# Fitting a minibinder to a DALR anticodon-binding domain

The binder covered a largely hydrophobic stretch of helices and an adjoining loop on the DALR anticodon-binding domain-containing protein from Vulcanisaeta distributa. All structures and outcomes here were computed rather than measured, so every verdict on binding is a prediction.

Target sequence: MAEAVAVGAIRYSFLSVSPNKPLTFSWDKVLNLRQNSGPFVQYTYVRTNGILEKAGGEIPKLTQIPDSIANEERELILLLGEYPEVIARAAQELRLENIIEYVNRLSLVFNSYYEKYPVLNAEPGIREFRINLVNAVRVVLGNAMDILGIPRLRRM

Starting binder, 68 residues: MELEAFEPLARLYYRLLRESGNTKNLRRGARHVVYAALGSPIDADRIRVRVDDETDSVSVSLRDAARR

A model of the two together, with the target as the first chain:
Amino acid sequence: MAEAVAVGAIRYSFLSVSPNKPLTFSWDKVLNLRQNSGPFVQYTYVRTNGILEKAGGEIPKLTQIPDSIANEERELILLLGEYPEVIARAAQELRLENIIEYVNRLSLVFNSYYEKYPVLNAEPGIREFRINLVNAVRVVLGNAMDILGIPRLRRM
Amino acid sequence: MELEAFEPLARLYYRLLRESGNTKNLRRGARHVVYAALGSPIDADRIRVRVDDETDSVSVSLRDAARR
Repeated sequence: MAEAVAVGAIRYSFLSVSPNKPLTFSWDKVLNLRQNSGPFVQYTYVRTNGILEKAGGEIPKLTQIPDSIANEERELILLLGEYPEVIARAAQELRLENIIEYVNRLSLVFNSYYEKYPVLNAEPGIREFRINLVNAVRVVLGNAMDILGIPRLRRM
Repeated sequence: MELEAFEPLARLYYRLLRESGNTKNLRRGARHVVYAALGSPIDADRIRVRVDDETDSVSVSLRDAARR
């Protein structure tokens, strides 16, 4: 546990700057659980997985889209669709900082969503949509973390 | 596999992207949204998203597994 969190913090810090820029290392910043750190991204992943475990580990069938969705849900869906372009730019530029910026944005929006809206206690129809959205975020976040070498965690 | 069940989600992505004024990479993005929601049991490149700009319609289907 502690080693994986340390690896995540260090990987994120080194990858978050351009190769030619000075790196400033601060334990307060690299362990920040509220934004812009490897542990923050890891904590976000743990939250997505925790929701799915509480749902019973099974992703319900998505039968319809709610008539209206939260602003954060709109932002999450757009971010999920942006991922291939983010990866293409990172490959074209041969550096990973664009992916770091992406996972920070995804984590910030997801955690704002997590704190404002019920998922498992939402009404039928809405609940299934939200569980599917959480699972989609988990998949993309995990894939991005794998590219960055930031370990996925079950618990924190 | 019930990929057609995800057409409403792909259509939602299309609508949101159009409202933002940015339609670059619309098919690739919509395919990825479907791939992520599906939980990645298949490769994303096996998901076909078709968009008809004249009718604003979106469809989702599975590509042949033998594409090489």

The binder's helix 1 lay along the target's Leu62, Ile65, Ile77 and Leu78, while helix 2 met the target's Leu80, Pro84 and Ala136. Below, residues numbered up to 44 belong to the binder, and those from 61 upward to the target. Each candidate was built from, and compared with, the best design so far, called the parent sequence.

## Helix 2 and the binder's loops

The first candidate had proline in place of Ala5, valine in place of Ala36 and methionine in place of Ser40, and it ranked worse. Ala36 had rested on Ala136, while Ala5 and Ser40 had only grazed Leu62 and Val139. The candidate could not be placed reliably on the target, leaving the cause unclear.

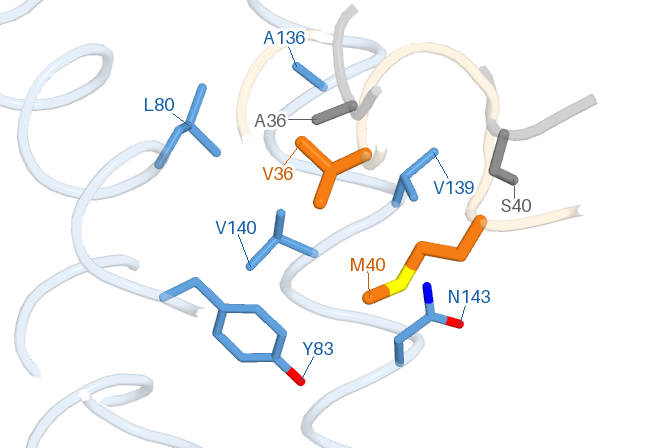
Valine in place of Ala36 and methionine in place of Ser40 near Ala136 and Val139, with old side chains gray, new ones orange and target residues blue. Dashes in these pictures mark polar contacts in a single prediction; some don't hold up in repeat predictions, and the text doesn't count them.

Valine in place of Ala36, tried alone, was computed to be strongly unfavorable. No dependable binding arrangement emerged. In this parent sequence, the space against Ala136 may have been too tight for a branched side chain.

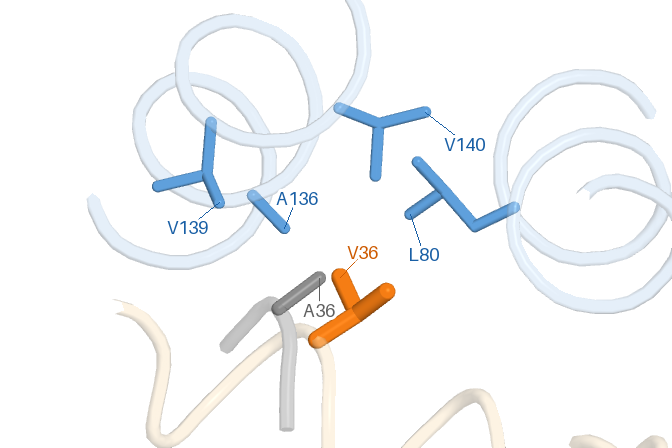
Valine in place of Ala36, laid onto the earlier pose, near Leu80, Ala136, Val139 and Val140.

Pairing valine in place of Ala36 with methionine in place of Ser40 ranked far worse. The docking was again uncertain, so a longer side chain near Val139 offered no evident rescue.

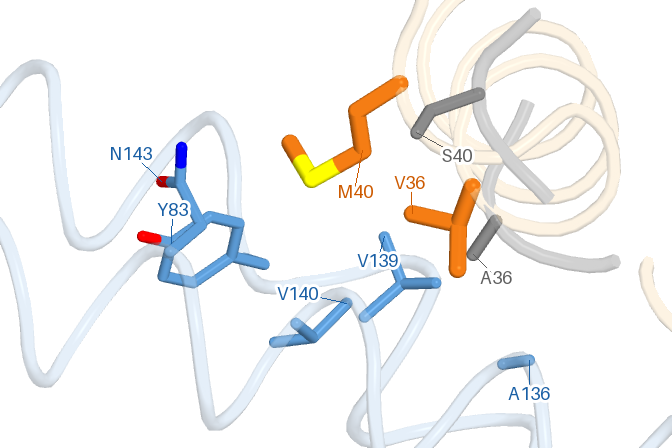
Valine in place of Ala36 and methionine in place of Ser40 near Tyr83, Ala136, Val139 and Asn143.

Aspartate in place of Glu2, with serine in place of His32, was expected to hurt. The shorter acid lost the salt bridge to Lys61. Serine kept histidine's hydrogen bond to the Leu80 backbone and its contact with Pro84, but no longer reached Tyr83 or Val140. Either loss could have mattered.

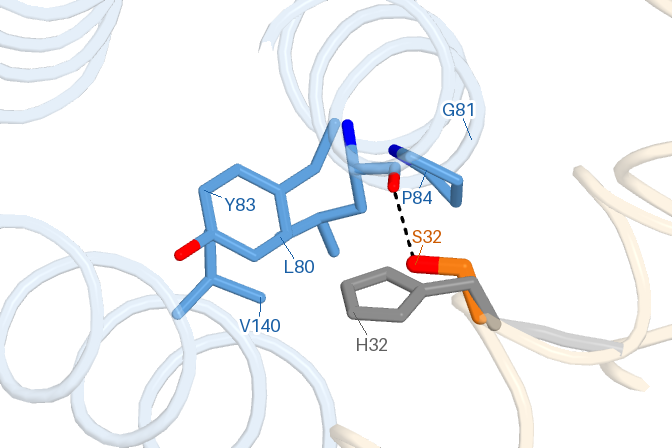
Serine in place of His32 near Leu80, Tyr83, Pro84 and Val140.

## Helix 1 and the loop beyond helix 2

A candidate with methionine in place of Leu12, valine in place of Leu16 and leucine in place of Arg28 was predicted to impair binding. Met12 added Ile65 and Phe129 to its partners, but the shorter Val16 lost Ile77 and Leu28 lost Pro84. The hydrogen bond from His32 also disappeared, so no single substitution could be blamed.

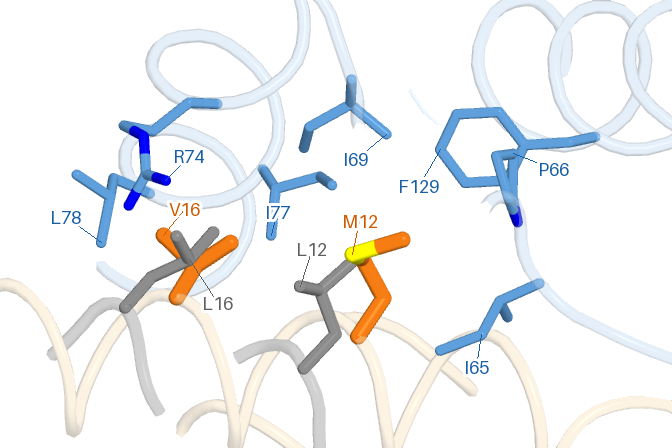
Methionine in place of Leu12 and valine in place of Leu16 near Ile65, Arg74, Ile77, Leu78 and Phe129.

On its own, methionine in place of Ser40 ranked worse. Serine had brushed Val139, whereas methionine found no lasting partner, perhaps leaving a hydrophobic side chain exposed in this loop.

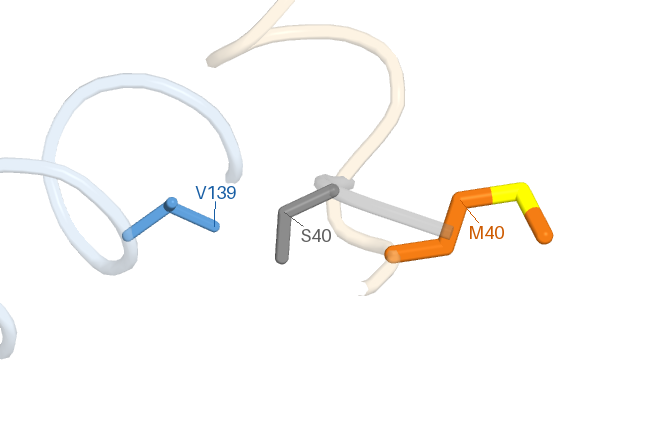
Methionine in place of Ser40 near Val139.

Arginine in place of Leu17, methionine in place of Ser40 and leucine in place of Ala44 were together expected to enhance affinity. Leu17 had only skimmed Leu78, but arginine packed against it, plausibly using the hydrocarbon part of its long side chain. Neither Met40 nor Leu44 held a target contact, though that did not establish Arg17 as the cause. All three entered the parent sequence.

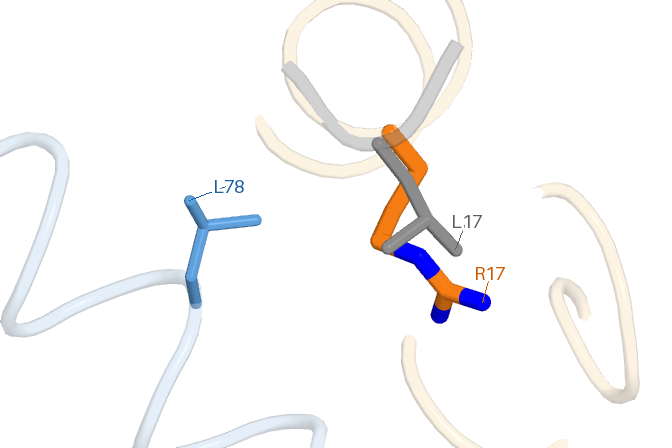
Arginine in place of Leu17 beside Leu78.

## Along helix 1 and its neighbors

Aspartate in place of Ala5, tryptophan in place of Leu16 and serine in place of Tyr35 ranked far worse as a set. Ala5 had been touching Lys61, Tyr35 had grazed Asn143, and Leu16 had nestled among Arg74, Ile77 and Leu78. Tryptophan may have overfilled that site, but no trustworthy model of the complex was available to show it.

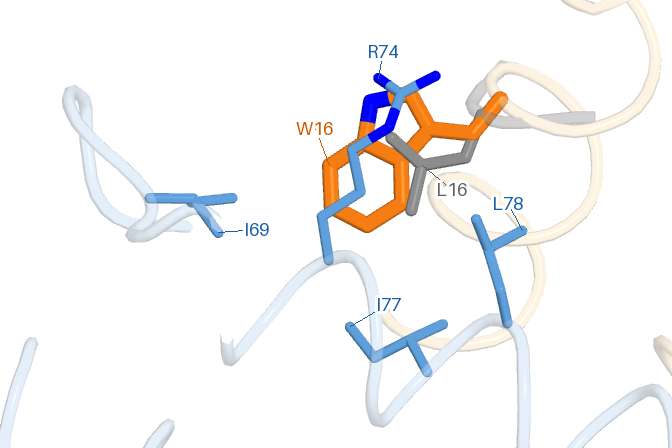
Tryptophan in place of Leu16 near Ile69, Arg74, Ile77 and Leu78.

Phenylalanine in place of Ala5 was computed to be favorable. The contact with Lys61 vanished and the ring made no stable one of its own, yet Pro8 gained Leu62 and Thr63, and Leu9 gained Leu62. The benefit may have come indirectly, from how the helix sat against the target loop. Phe5 was kept.

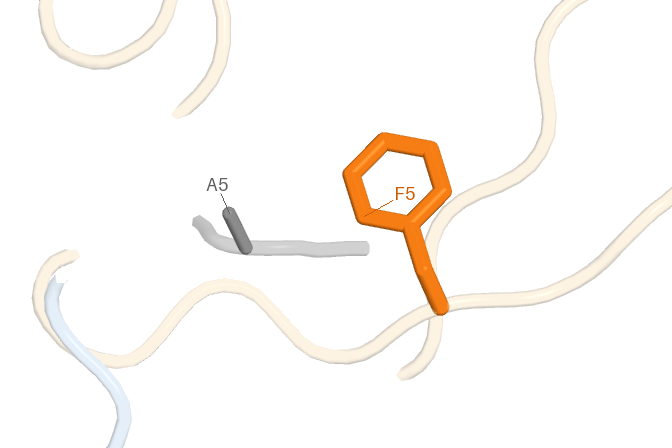
Phenylalanine in place of Ala5, with the old binder laid onto the new pose and no target residue close enough to draw.

Next came valine in place of Pro8 and isoleucine in place of Ala30, which ranked better. Valine retained Leu62 and Ile65 while giving up Thr63, and position 30 stayed off the target. Phe5 now packed against Leu62, Phe129 and Asn132, suggesting that the start of the helix had settled differently. Both substitutions were carried forward.

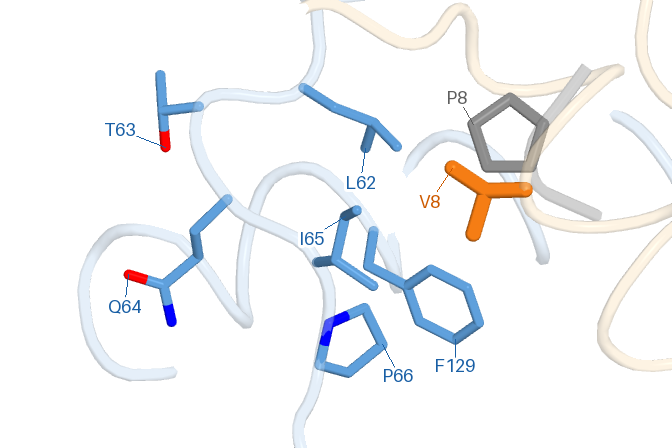
Valine in place of Pro8 near Leu62, Thr63, Ile65 and Phe129.

Histidine in place of Met1, glutamate in place of Leu16 and phenylalanine in place of Val33 were predicted to impair binding severely. No convincing complex formed in the modeling. Met1 had held no contact, so the likelier causes were a charge against Ile77 and Leu78 or a bulky ring where Val33 had met Leu80.

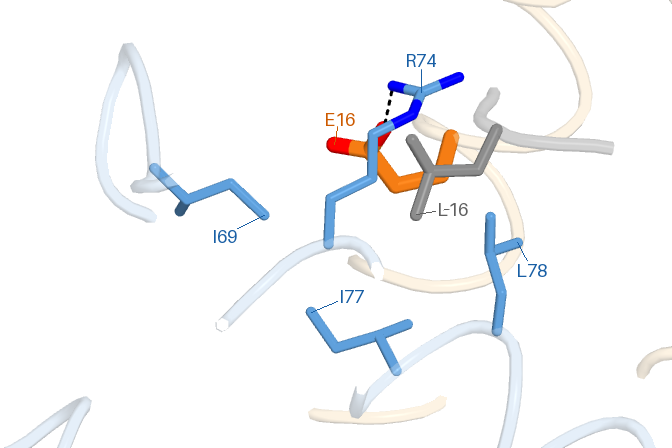
Glutamate in place of Leu16 near Ile69, Arg74, Ile77 and Leu78.

## Across the two-helix face

With glutamine in place of Arg28 and leucine in place of Ala36, the candidate ranked far worse. Gln28 lost arginine's packing on Pro84 and its salt bridge to Glu85. Leu36 reached beyond Ala136 to Leu80, Val139 and Val140, but the binder shifted and Phe5 left Phe129, Asn132 and Leu133. The extra local packing apparently did not offset those losses.

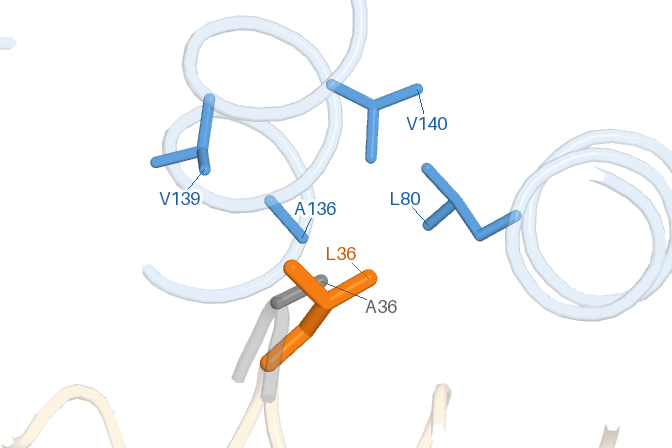
Leucine in place of Ala36 near Leu80, Ala136, Val139 and Val140.

Restoring proline in place of Val8 was expected to reduce affinity. Proline regained Thr63, but Phe5 traded Leu62, Phe129 and Asn132 for Lys61 and Thr63. Because Ile30 remained, this isolated valine's advantage. Proline restricts the backbone and lacks an amide hydrogen, which may have steered Phe5 away from its hydrophobic site.

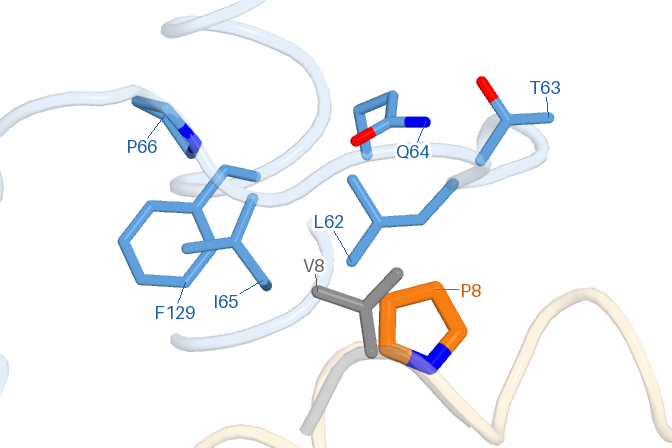
Proline in place of Val8 near Leu62, Thr63, Ile65 and Phe129.

Tyrosine in place of Glu19 was computed to be highly unfavorable. Glutamate had formed a salt bridge with Arg74, which neutral tyrosine could not supply, and the binder's position became uncertain. That charge pair probably helped secure this end of helix 1.

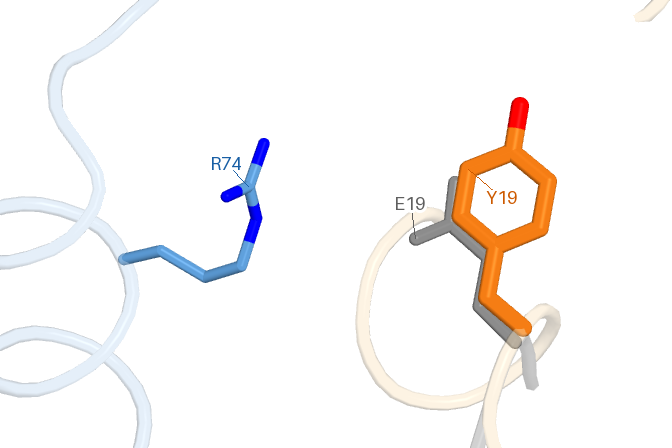
Tyrosine in place of Glu19 beside Arg74.

Glutamine in place of Leu9, together with alanine in place of Leu16, was expected to hurt substantially. Gln9 kept Ile77 but lost Phe129. Ala16 still touched Arg74 and Leu78 and made a backbone hydrogen bond to Arg74, yet lost Ile77, while Arg28 left Pro84 and Glu85. Thinner hydrophobic packing was a plausible cause.

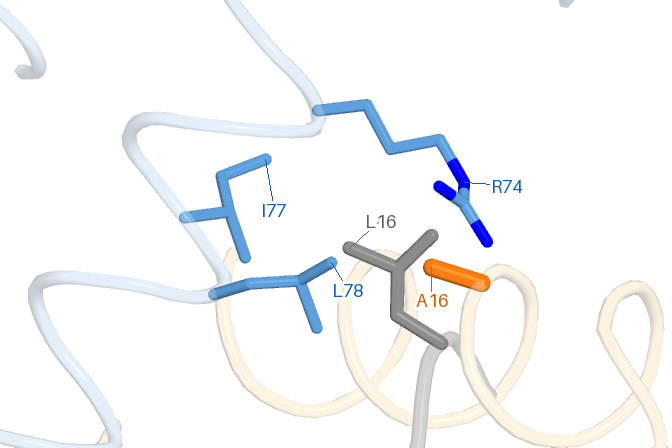
Alanine in place of Leu16 near Arg74, Ile77 and Leu78.

Tryptophan in place of His32 ranked far worse. It packed on Tyr83, Pro84 and Val140 just as histidine had, but lacked the hydrogen bond to the Leu80 backbone. Together with the earlier serine, this suggested that histidine suited the spot by offering both packing and a well-placed donor.

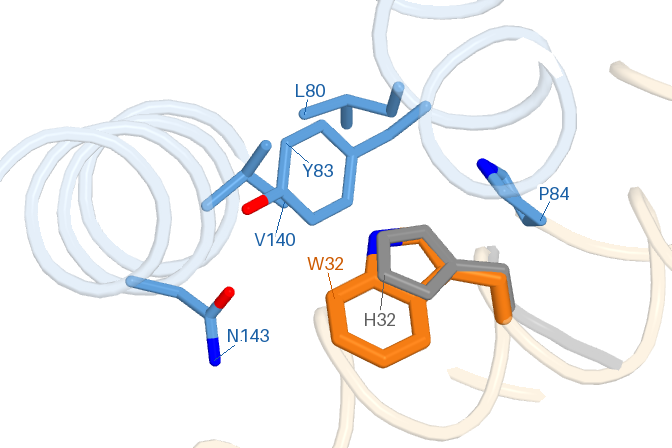
Tryptophan in place of His32 near Leu80, Tyr83, Pro84 and Val140.

Valine in place of Ala36, combined with glutamate in place of Pro41, was predicted to improve binding. Val36 packed on Leu80 and Pro84 instead of Ala136, which Phe5 picked up, and Val8 gained Phe129. Position 41 held no target contact before or after. Valine may have been accommodated this time because of the loop substitution, the accumulated changes or both. The pair was kept.

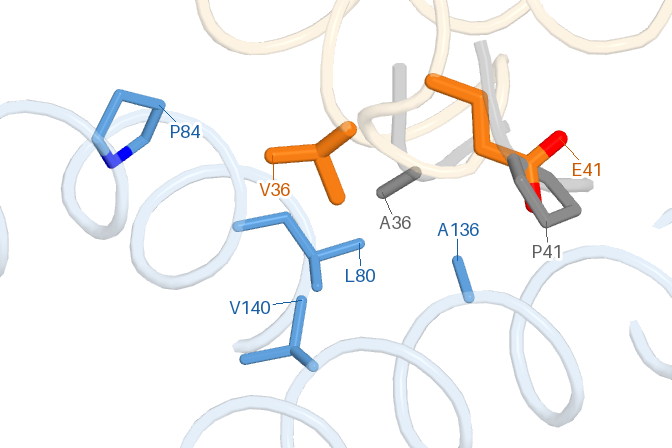
Valine in place of Ala36 and glutamate in place of Pro41, with the target's Leu80, Pro84, Ala136 and Val140.

## The complete interface

That candidate was the best overall. It ranked far better than the start and had a confidently predicted interface.

Final binder: MELEFFEVLARLYYRLRRESGNTKNLRRGIRHVVYVALGMEIDLDRIRVRVDDETDSVSVSLRDAARR

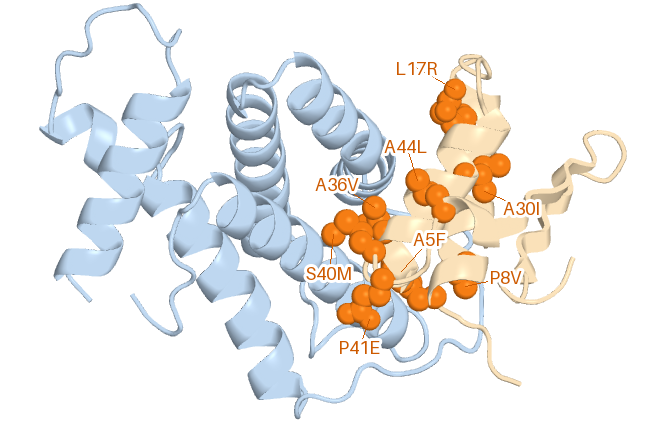
The final complex, with the target pale blue, the binder pale orange and side chains that differ from the start as orange spheres.

On helix 1, the predictions favored an aromatic ring at position 5 against the target's Phe129, Leu133 and Ala136, supported by valine rather than proline at position 8. Leucines at positions 9, 12 and 16 covered the target's Ile77 and its neighbors. Every candidate that changed Leu16 ranked lower, though always with other substitutions present. At the edges, the models favored an acid at position 19 facing the target's Arg74, and retained Arg17 against its Leu78.

On helix 2, they favored compact side chains: histidine at position 32 and valines at 33 and 36, around the target's Leu80 and Pro84. His32 ended up touching only Pro84, so its earlier hydrogen bond was not indispensable. Met40 finally packed on the target's Tyr83, Val139, Val140 and Asn143, but both it and Val36 had ranked lower when tried alone in the starting binder, so their value appeared to depend on context. The predictions argued against tryptophan at 32, tyrosine at 19, and added bulk that came with dislodging Phe5.